The target is a phosphotransferase system HPr family protein from Eubacteriales.

Target sequence: MVTRKIVIRDPAGLHLRPAQKFCEIAMQYECGISFEVPGGSICANAKSVLSVLAAGIKGGTAIIVRCDGADEDEALEAFVSEFGEE

Starting nanobody, numbered sequentially along the chain: EVQLQASGGGLVQAGGSLRLSCAASRSISGLLVMGWYRQAPGKQRELVASIGLSGIIRYPDSVKGRFAISRDNAENTVYLQMNSLKPEDTAVYYCNTIDIFERRFWGQGTQVTVSS

Co-folded model of the target and the binder:
Amino acid sequence: MVTRKIVIRDPAGLHLRPAQKFCEIAMQYECGISFEVPGGSICANAKSVLSVLAAGIKGGTAIIVRCDGADEDEALEAFVSEFGEE
Amino acid sequence: EVQLQASGGGLVQAGGSLRLSCAASRSISGLLVMGWYRQAPGKQRELVASIGLSGIIRYPDSVKGRFAISRDNAENTVYLQMNSLKPEDTAVYYCNTIDIFERRFWGQGTQVTVSS
Repeated sequence: MVTRKIVIRDPAGLHLRPAQKFCEIAMQYECGISFEVPGGSICANAKSVLSVLAAGIKGGTAIIVRCDGADEDEALEAFVSEFGEE
Repeated sequence: EVQLQASGGGLVQAGGSLRLSCAASRSISGLLVMGWYRQAPGKQRELVASIGLSGIIRYPDSVKGRFAISRDNAENTVYLQMNSLKPEDTAVYYCNTIDIFERRFWGQGTQVTVSS
């Protein structure tokens, strides 16, 4: 299991196209993928469009992405590449 | 529900090329991820290539640089161009999709056989 803090740079946050992009990246990997807001009670399944949208992540929000499985390192690198870094 | 029809397989000499097609029964603009998988006898099914609706593509190292996935929304078809084929690429190739509701659909397999 690997984790990384990522700041969502897109002003739309994880809504509309950014949410779709987040989910389609997650769906290309076999590992379990979730994210949460530091210090918050929200934990969302990255492979569920409804879960990502329901999390209500706004632009500028930091999230912690968690990847757990055989391709966890590759999955985490993909999220860092497409959504930036801490 | 989505129906997927894979075609383009066959017998080819090592070093040759093949192009696989996966035609969908509805517009692929609403499909989040489309991909190609393969399964050789006695082995587990493995990813060969995937492409997301936003254009993000994934290849495993075993095919990177030799295979190319693309999509044609007007034809509702996803293609896999396979170059520099090796006997190790011999397998049944399946196309697959995941829709926005996270439902996964599989096409029928197409046999690819690479001889030396």

All structures and binding effects described here come from computation, not from measurement.

The first candidate carries S54R in the nanobody's CDR2, where serine hydrogen-bonds to target E24 through both side chain and backbone. The calculation disfavors it, and the starting design remains the parent. Arginine keeps the backbone bond and lies along target R17, Q20, K21 and E24, while binder L53 loses touch with Q20. Giving up serine's side-chain bond and bringing a positive charge near R17 may outweigh the added packing.

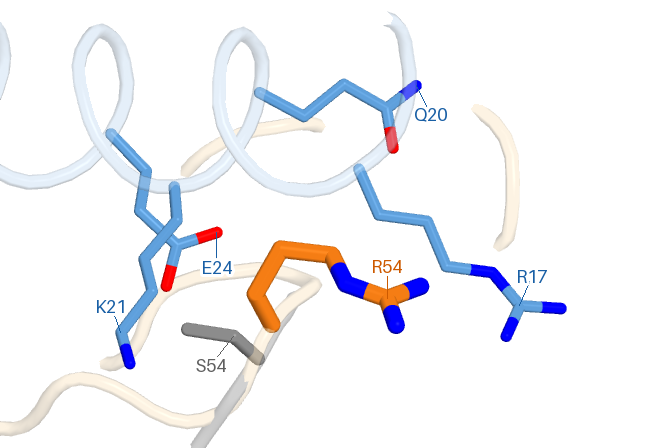
S54R beside target R17, Q20, K21 and E24, with the old side chain gray, the new one orange and target residues blue. The close-ups each come from a single predicted structure, whose polar contacts are dashed; some don't hold up in repeat predictions, and the text doesn't count them.

In CDR1, L32M replaces a leucine that rests on target Q20 and M27. The mutation is expected to help and joins the parent. Methionine retains those contacts and adds C23, E24 and V49, suggesting that its longer, flexible chain fits this partly hydrophobic surface more closely.

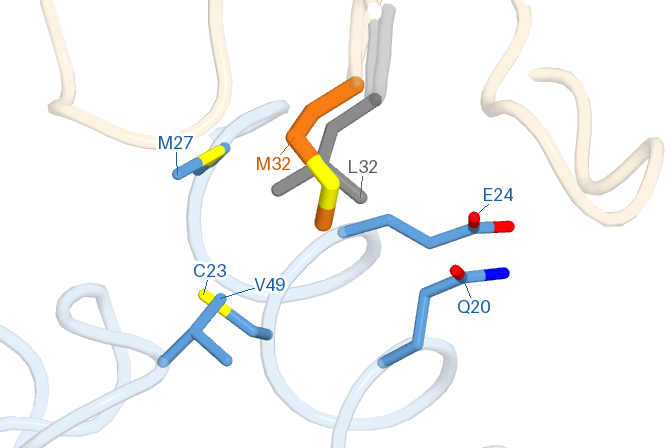
L32M with target Q20, C23, E24, M27 and V49.

G52R puts arginine in place of a CDR2 glycine that only grazes target E24 and Q28. This candidate badly underperforms in silico and is dropped. No reliable binding pose emerges. A plausible reading is that glycine lets the loop approach the target helix with no room left for a large side chain.

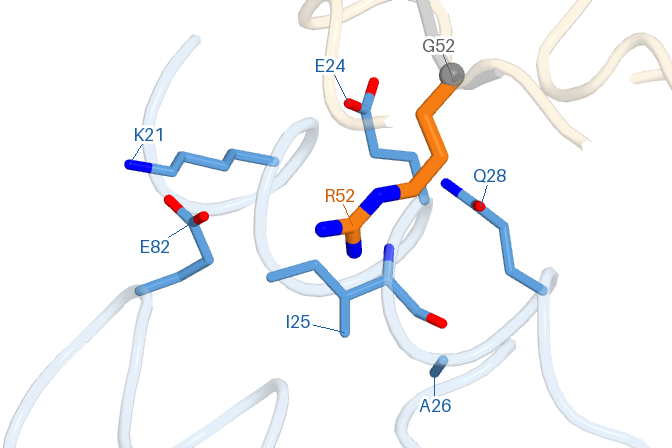
G52R laid onto the parent's pose, with target K21, E24, I25, A26, Q28 and E82.

I56F alters a CDR2 isoleucine that contacts target K21, I25 and E82 and makes a backbone hydrogen bond to Q28. The calculation favors it, so the parent now carries M32 and F56. Phenylalanine preserves the bond and sits against I25, A78 and E82, leaving K21 to binder S54. The broad ring probably covers the nonpolar patch around I25 and A78 better.

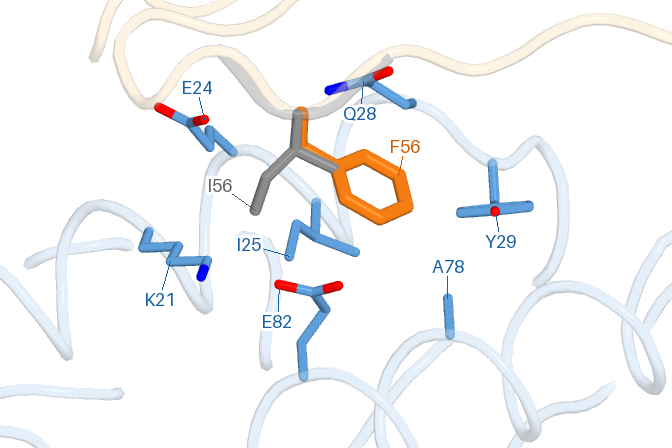
I56F with target K21, E24, I25, Q28, Y29, A78 and E82.

Back in CDR1, V33D changes a valine nestled against target E24, M27 and Q28. It is expected to hurt severely and is not kept. The model finds no dependable arrangement for the complex. Aspartate would remove a hydrophobic contact and bury a negative charge beside E24, both likely to be costly.

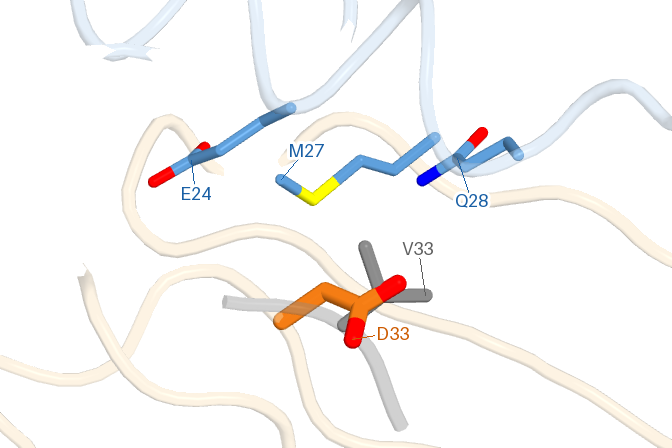
V33D with target E24, M27 and Q28.

R104K exchanges one positive residue for another in CDR3, where arginine just brushes target M27. The calculation sees little difference, and the parent stays. Lysine makes no lasting contact with the target, consistent with a peripheral position.

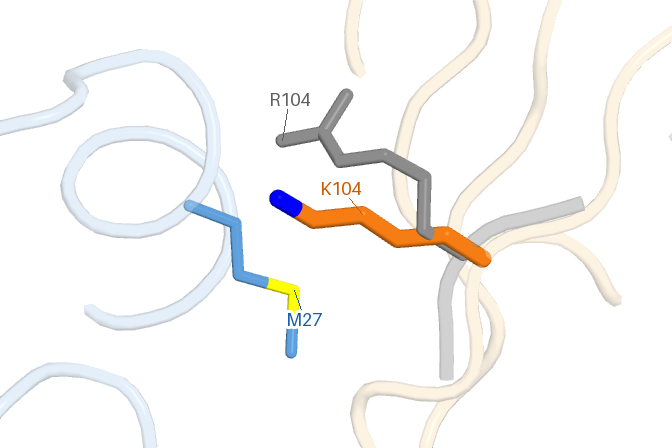
R104K with target M27.

Also in CDR3, E102Q neutralizes a glutamate that, in this parent, leans on target K47. The candidate performs about equally in silico and is not adopted. Glutamine still lies against K47 and hydrogen-bonds to its backbone, so the negative charge appears dispensable.

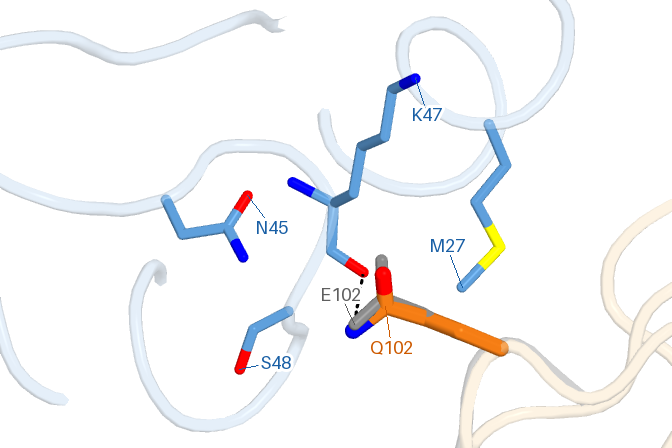
E102Q with target M27, N45, K47 and S48.

S54W introduces tryptophan where the binder's serine touches target K21 and hydrogen-bonds to E24. It is disfavored by the calculation, and serine stays. The ring spreads over R17, Q20, K21 and E24 and forms a hydrogen bond to Q20, while the backbone bond to E24 survives. These additions may not repay the loss of serine's side-chain bond on such a polar surface.

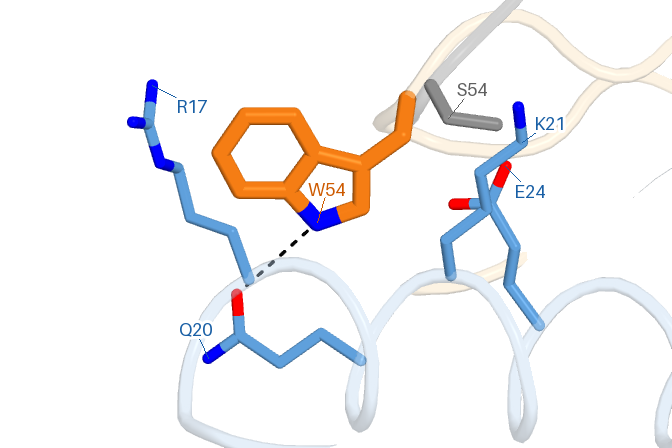
S54W with target R17, Q20, K21 and E24.

V33N tries an uncharged polar residue in place of the binder's valine against target E24, M27 and Q28. The candidate falls far below the parent in silico and is set aside. Asparagine touches E24 and bonds to its backbone but loses M27 and Q28, and neighboring binder M32 comes away from Q20 and M27. Taken with V33D, this suggests a need for nonpolar packing here, beyond simply avoiding charge.

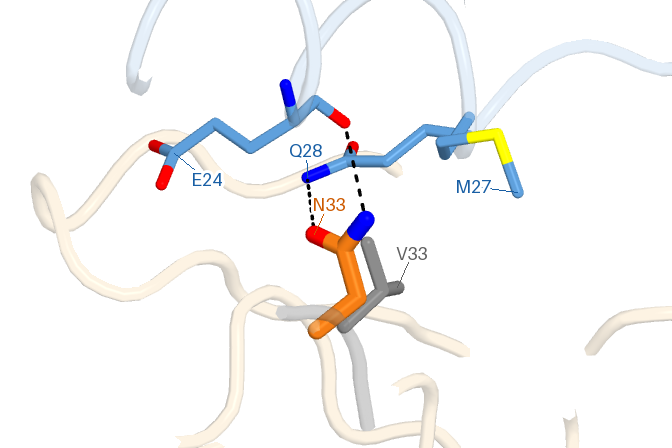
V33N with target E24, M27 and Q28.

With S54K, lysine replaces the binder's serine that contacts target K21 and bonds to E24. The calculation strongly disfavors it, leaving the parent unchanged. Lysine keeps the backbone bond, lies along Q20, K21 and E24, and hydrogen-bonds to Q20, but its charge sits near R17. Repulsion may contribute, though arginine faces the same neighbor, and the contacts do not explain the size of the penalty.

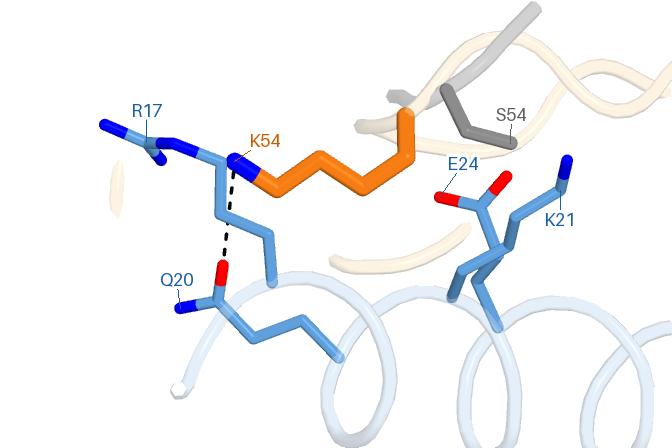
S54K with target R17, Q20, K21 and E24.

M32V shortens the CDR1 methionine that spans target Q20, C23, E24 and M27. This is expected to hurt, so methionine is retained. Valine holds E24 and M27 but no longer reaches Q20 or C23. The order of methionine over leucine, and methionine over valine, points to reach as the useful property.

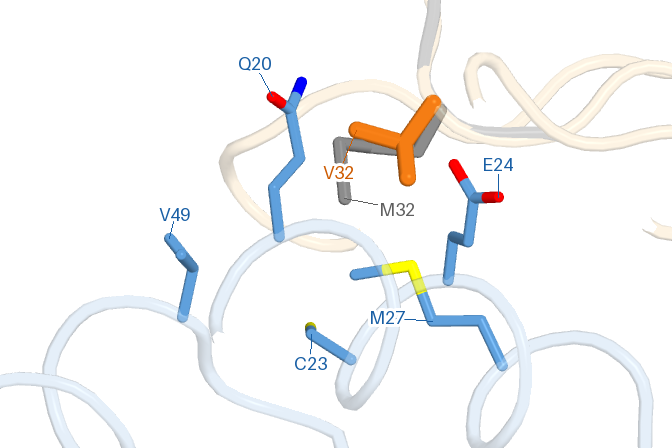
M32V with target Q20, C23, E24, M27 and V49.

E102D shortens the CDR3 glutamate resting on target K47 while keeping its charge. The result is neutral in silico, and the parent is kept. Aspartate only skims M27 and K47; meanwhile binder R104 bonds to the M27 backbone and binder V33 loses its M27 contact. Side-chain length seems to matter little at this position.

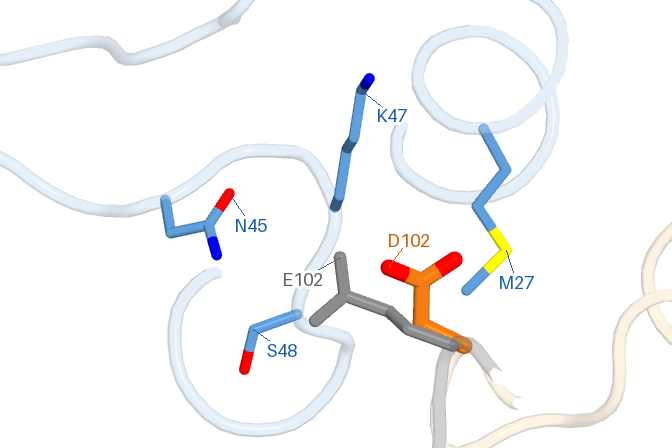
E102D with target M27, N45, K47 and S48.

R58V removes a CDR2 arginine that forms salt bridges with target D71 and E74, bonds to the Q28 backbone and lies against Y29. The calculation rates it level with the parent, and arginine stays. Valine gives up the polar interactions and simply packs against Q28 and Y29. Salt bridges can bring little net gain when water competes for the charges, which may be the case here.

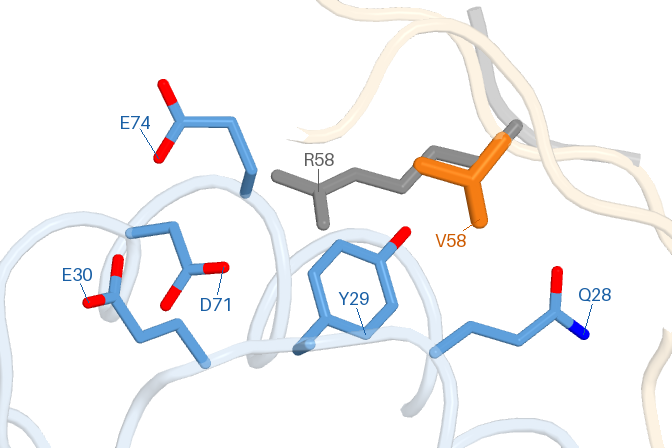
R58V with target Q28, Y29, E30, D71 and E74.

S50L changes a CDR2 serine that sits against target Q28 and hydrogen-bonds to it. The mutation is expected to hurt greatly and is discarded. No trustworthy pose is obtained. Leucine cannot make that side-chain bond, and its bulk probably crowds Q28.

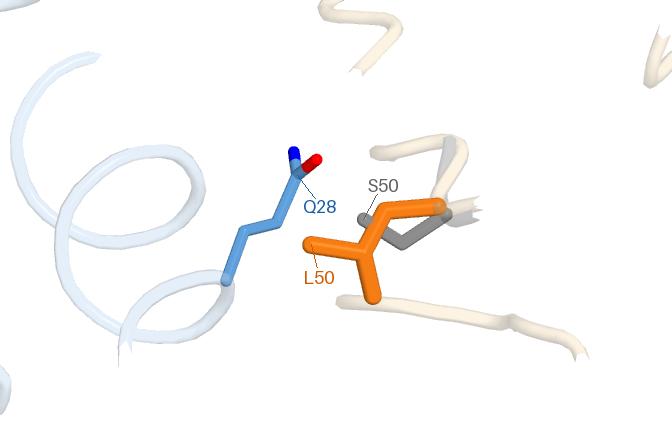
S50L laid onto the parent's pose, with target Q28.

S54R is now tried in the parent carrying M32 and F56, where serine touches target K21 and bonds to E24. This time it outperforms the parent in silico and is carried forward. Arginine again lies along R17, Q20, K21 and E24, with its charge near R17, but now also hydrogen-bonds to Q20. The backbones of binder G55 and F56 gain bonds to E24, as those at 55 and 56 did in the first candidate, and F56 also packs against E24. The changed surroundings may seat arginine better, although the contacts do not fully explain the reversal, and neither earlier mutation can be credited alone.

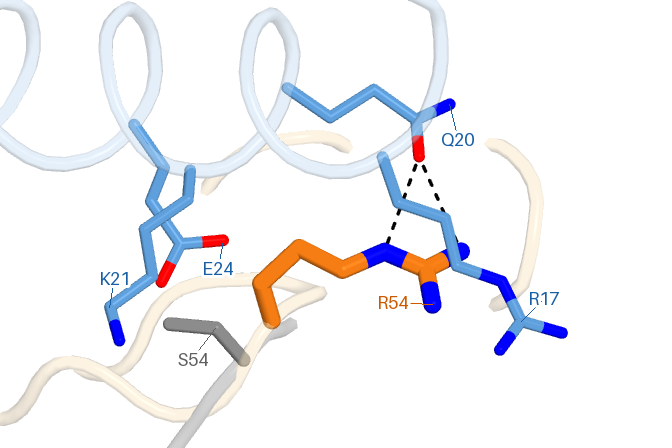
S54R in the M32 and F56 background, with target R17, Q20, K21 and E24.

S50Y substitutes tyrosine for the binder's serine that bonds to target Q28. It is heavily disfavored by the calculation and is not taken up. As with leucine, the complex has no well-defined pose. Tyrosine offers a hydroxyl, but at the end of a large ring, so the site probably demands small size.

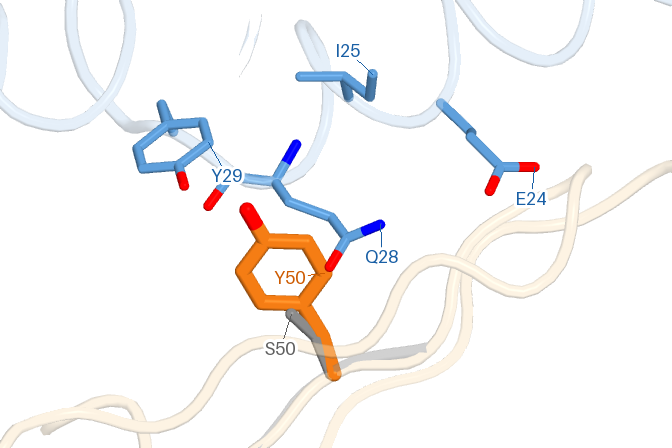
S50Y laid onto the parent's pose, with target E24, I25, Q28 and Y29.

R54D reverses the charge of the binder's arginine that lies along target R17, Q20, K21 and E24 and bonds to Q20. The candidate underperforms by a wide margin in silico, so arginine remains. Aspartate forms salt bridges with R17 and K21 and keeps its backbone bond to E24. However, the Q20 contacts disappear, and binder G55 and F56 lose their hold on E24. A negative charge near E24 may unsettle the loop more than the salt bridges can compensate.

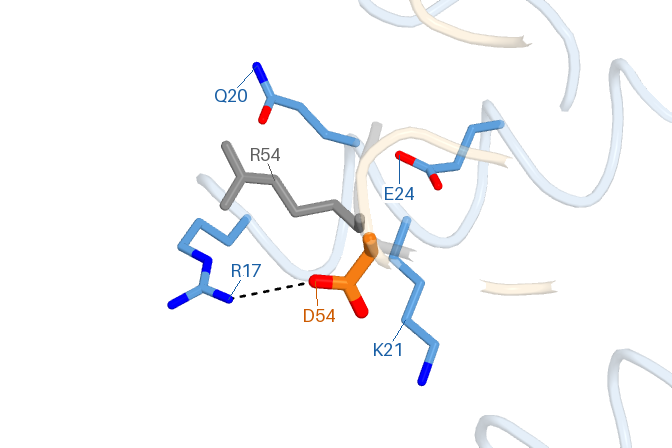
R54D with target R17, Q20, K21 and E24.

In CDR3, I100A trims an isoleucine that packs against target V49. It is expected to make little difference and is not adopted. Alanine scarcely reaches V49, implying that this contact contributes little.

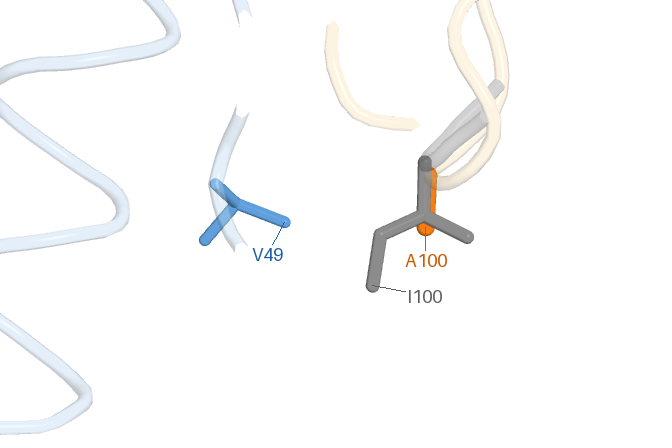
I100A with target V49.

The best design combines L32M, I56F and S54R. The calculation favors it strongly over the start and models its interface with confidence.

Final sequence: EVQLQASGGGLVQAGGSLRLSCAASRSISGLMVMGWYRQAPGKQRELVASIGLRGFIRYPDSVKGRFAISRDNAENTVYLQMNSLKPEDTAVYYCNTIDIFERRFWGQGTQVTVSS

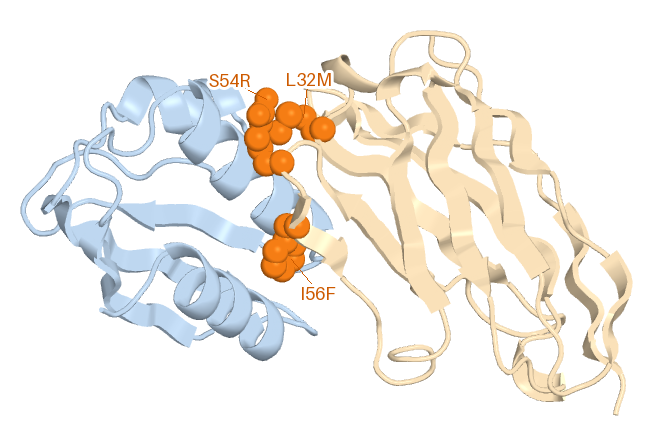
The final complex, with the target pale blue, the binder pale orange and side chains that differ from the start as orange spheres.

The predictions favor a binder that grips the target helix from Q20 to Q28 with CDR1 and CDR2. They prefer a long, flexible hydrophobic residue at binder position 32, reaching target Q20 and C23, and a nonpolar valine at 33 against M27. At 56 they favor an aromatic ring over target I25 and A78. Binder S50 and G52 are best left small, with serine bonding to target Q28, and the backbone from 53 to 56 should keep its hydrogen bonds to E24.

Binder position 54 depends on context: arginine is favored only in the background with M32 and F56, while lysine, tryptophan and aspartate are disfavored where tried. Positions 58, 100, 102 and 104 tolerate the mutations tested. The predictions argue against bulk at 50 or 52, polar residues at 33, a short side chain at 32, and chasing salt bridges at the expense of the loop's fit around target E24.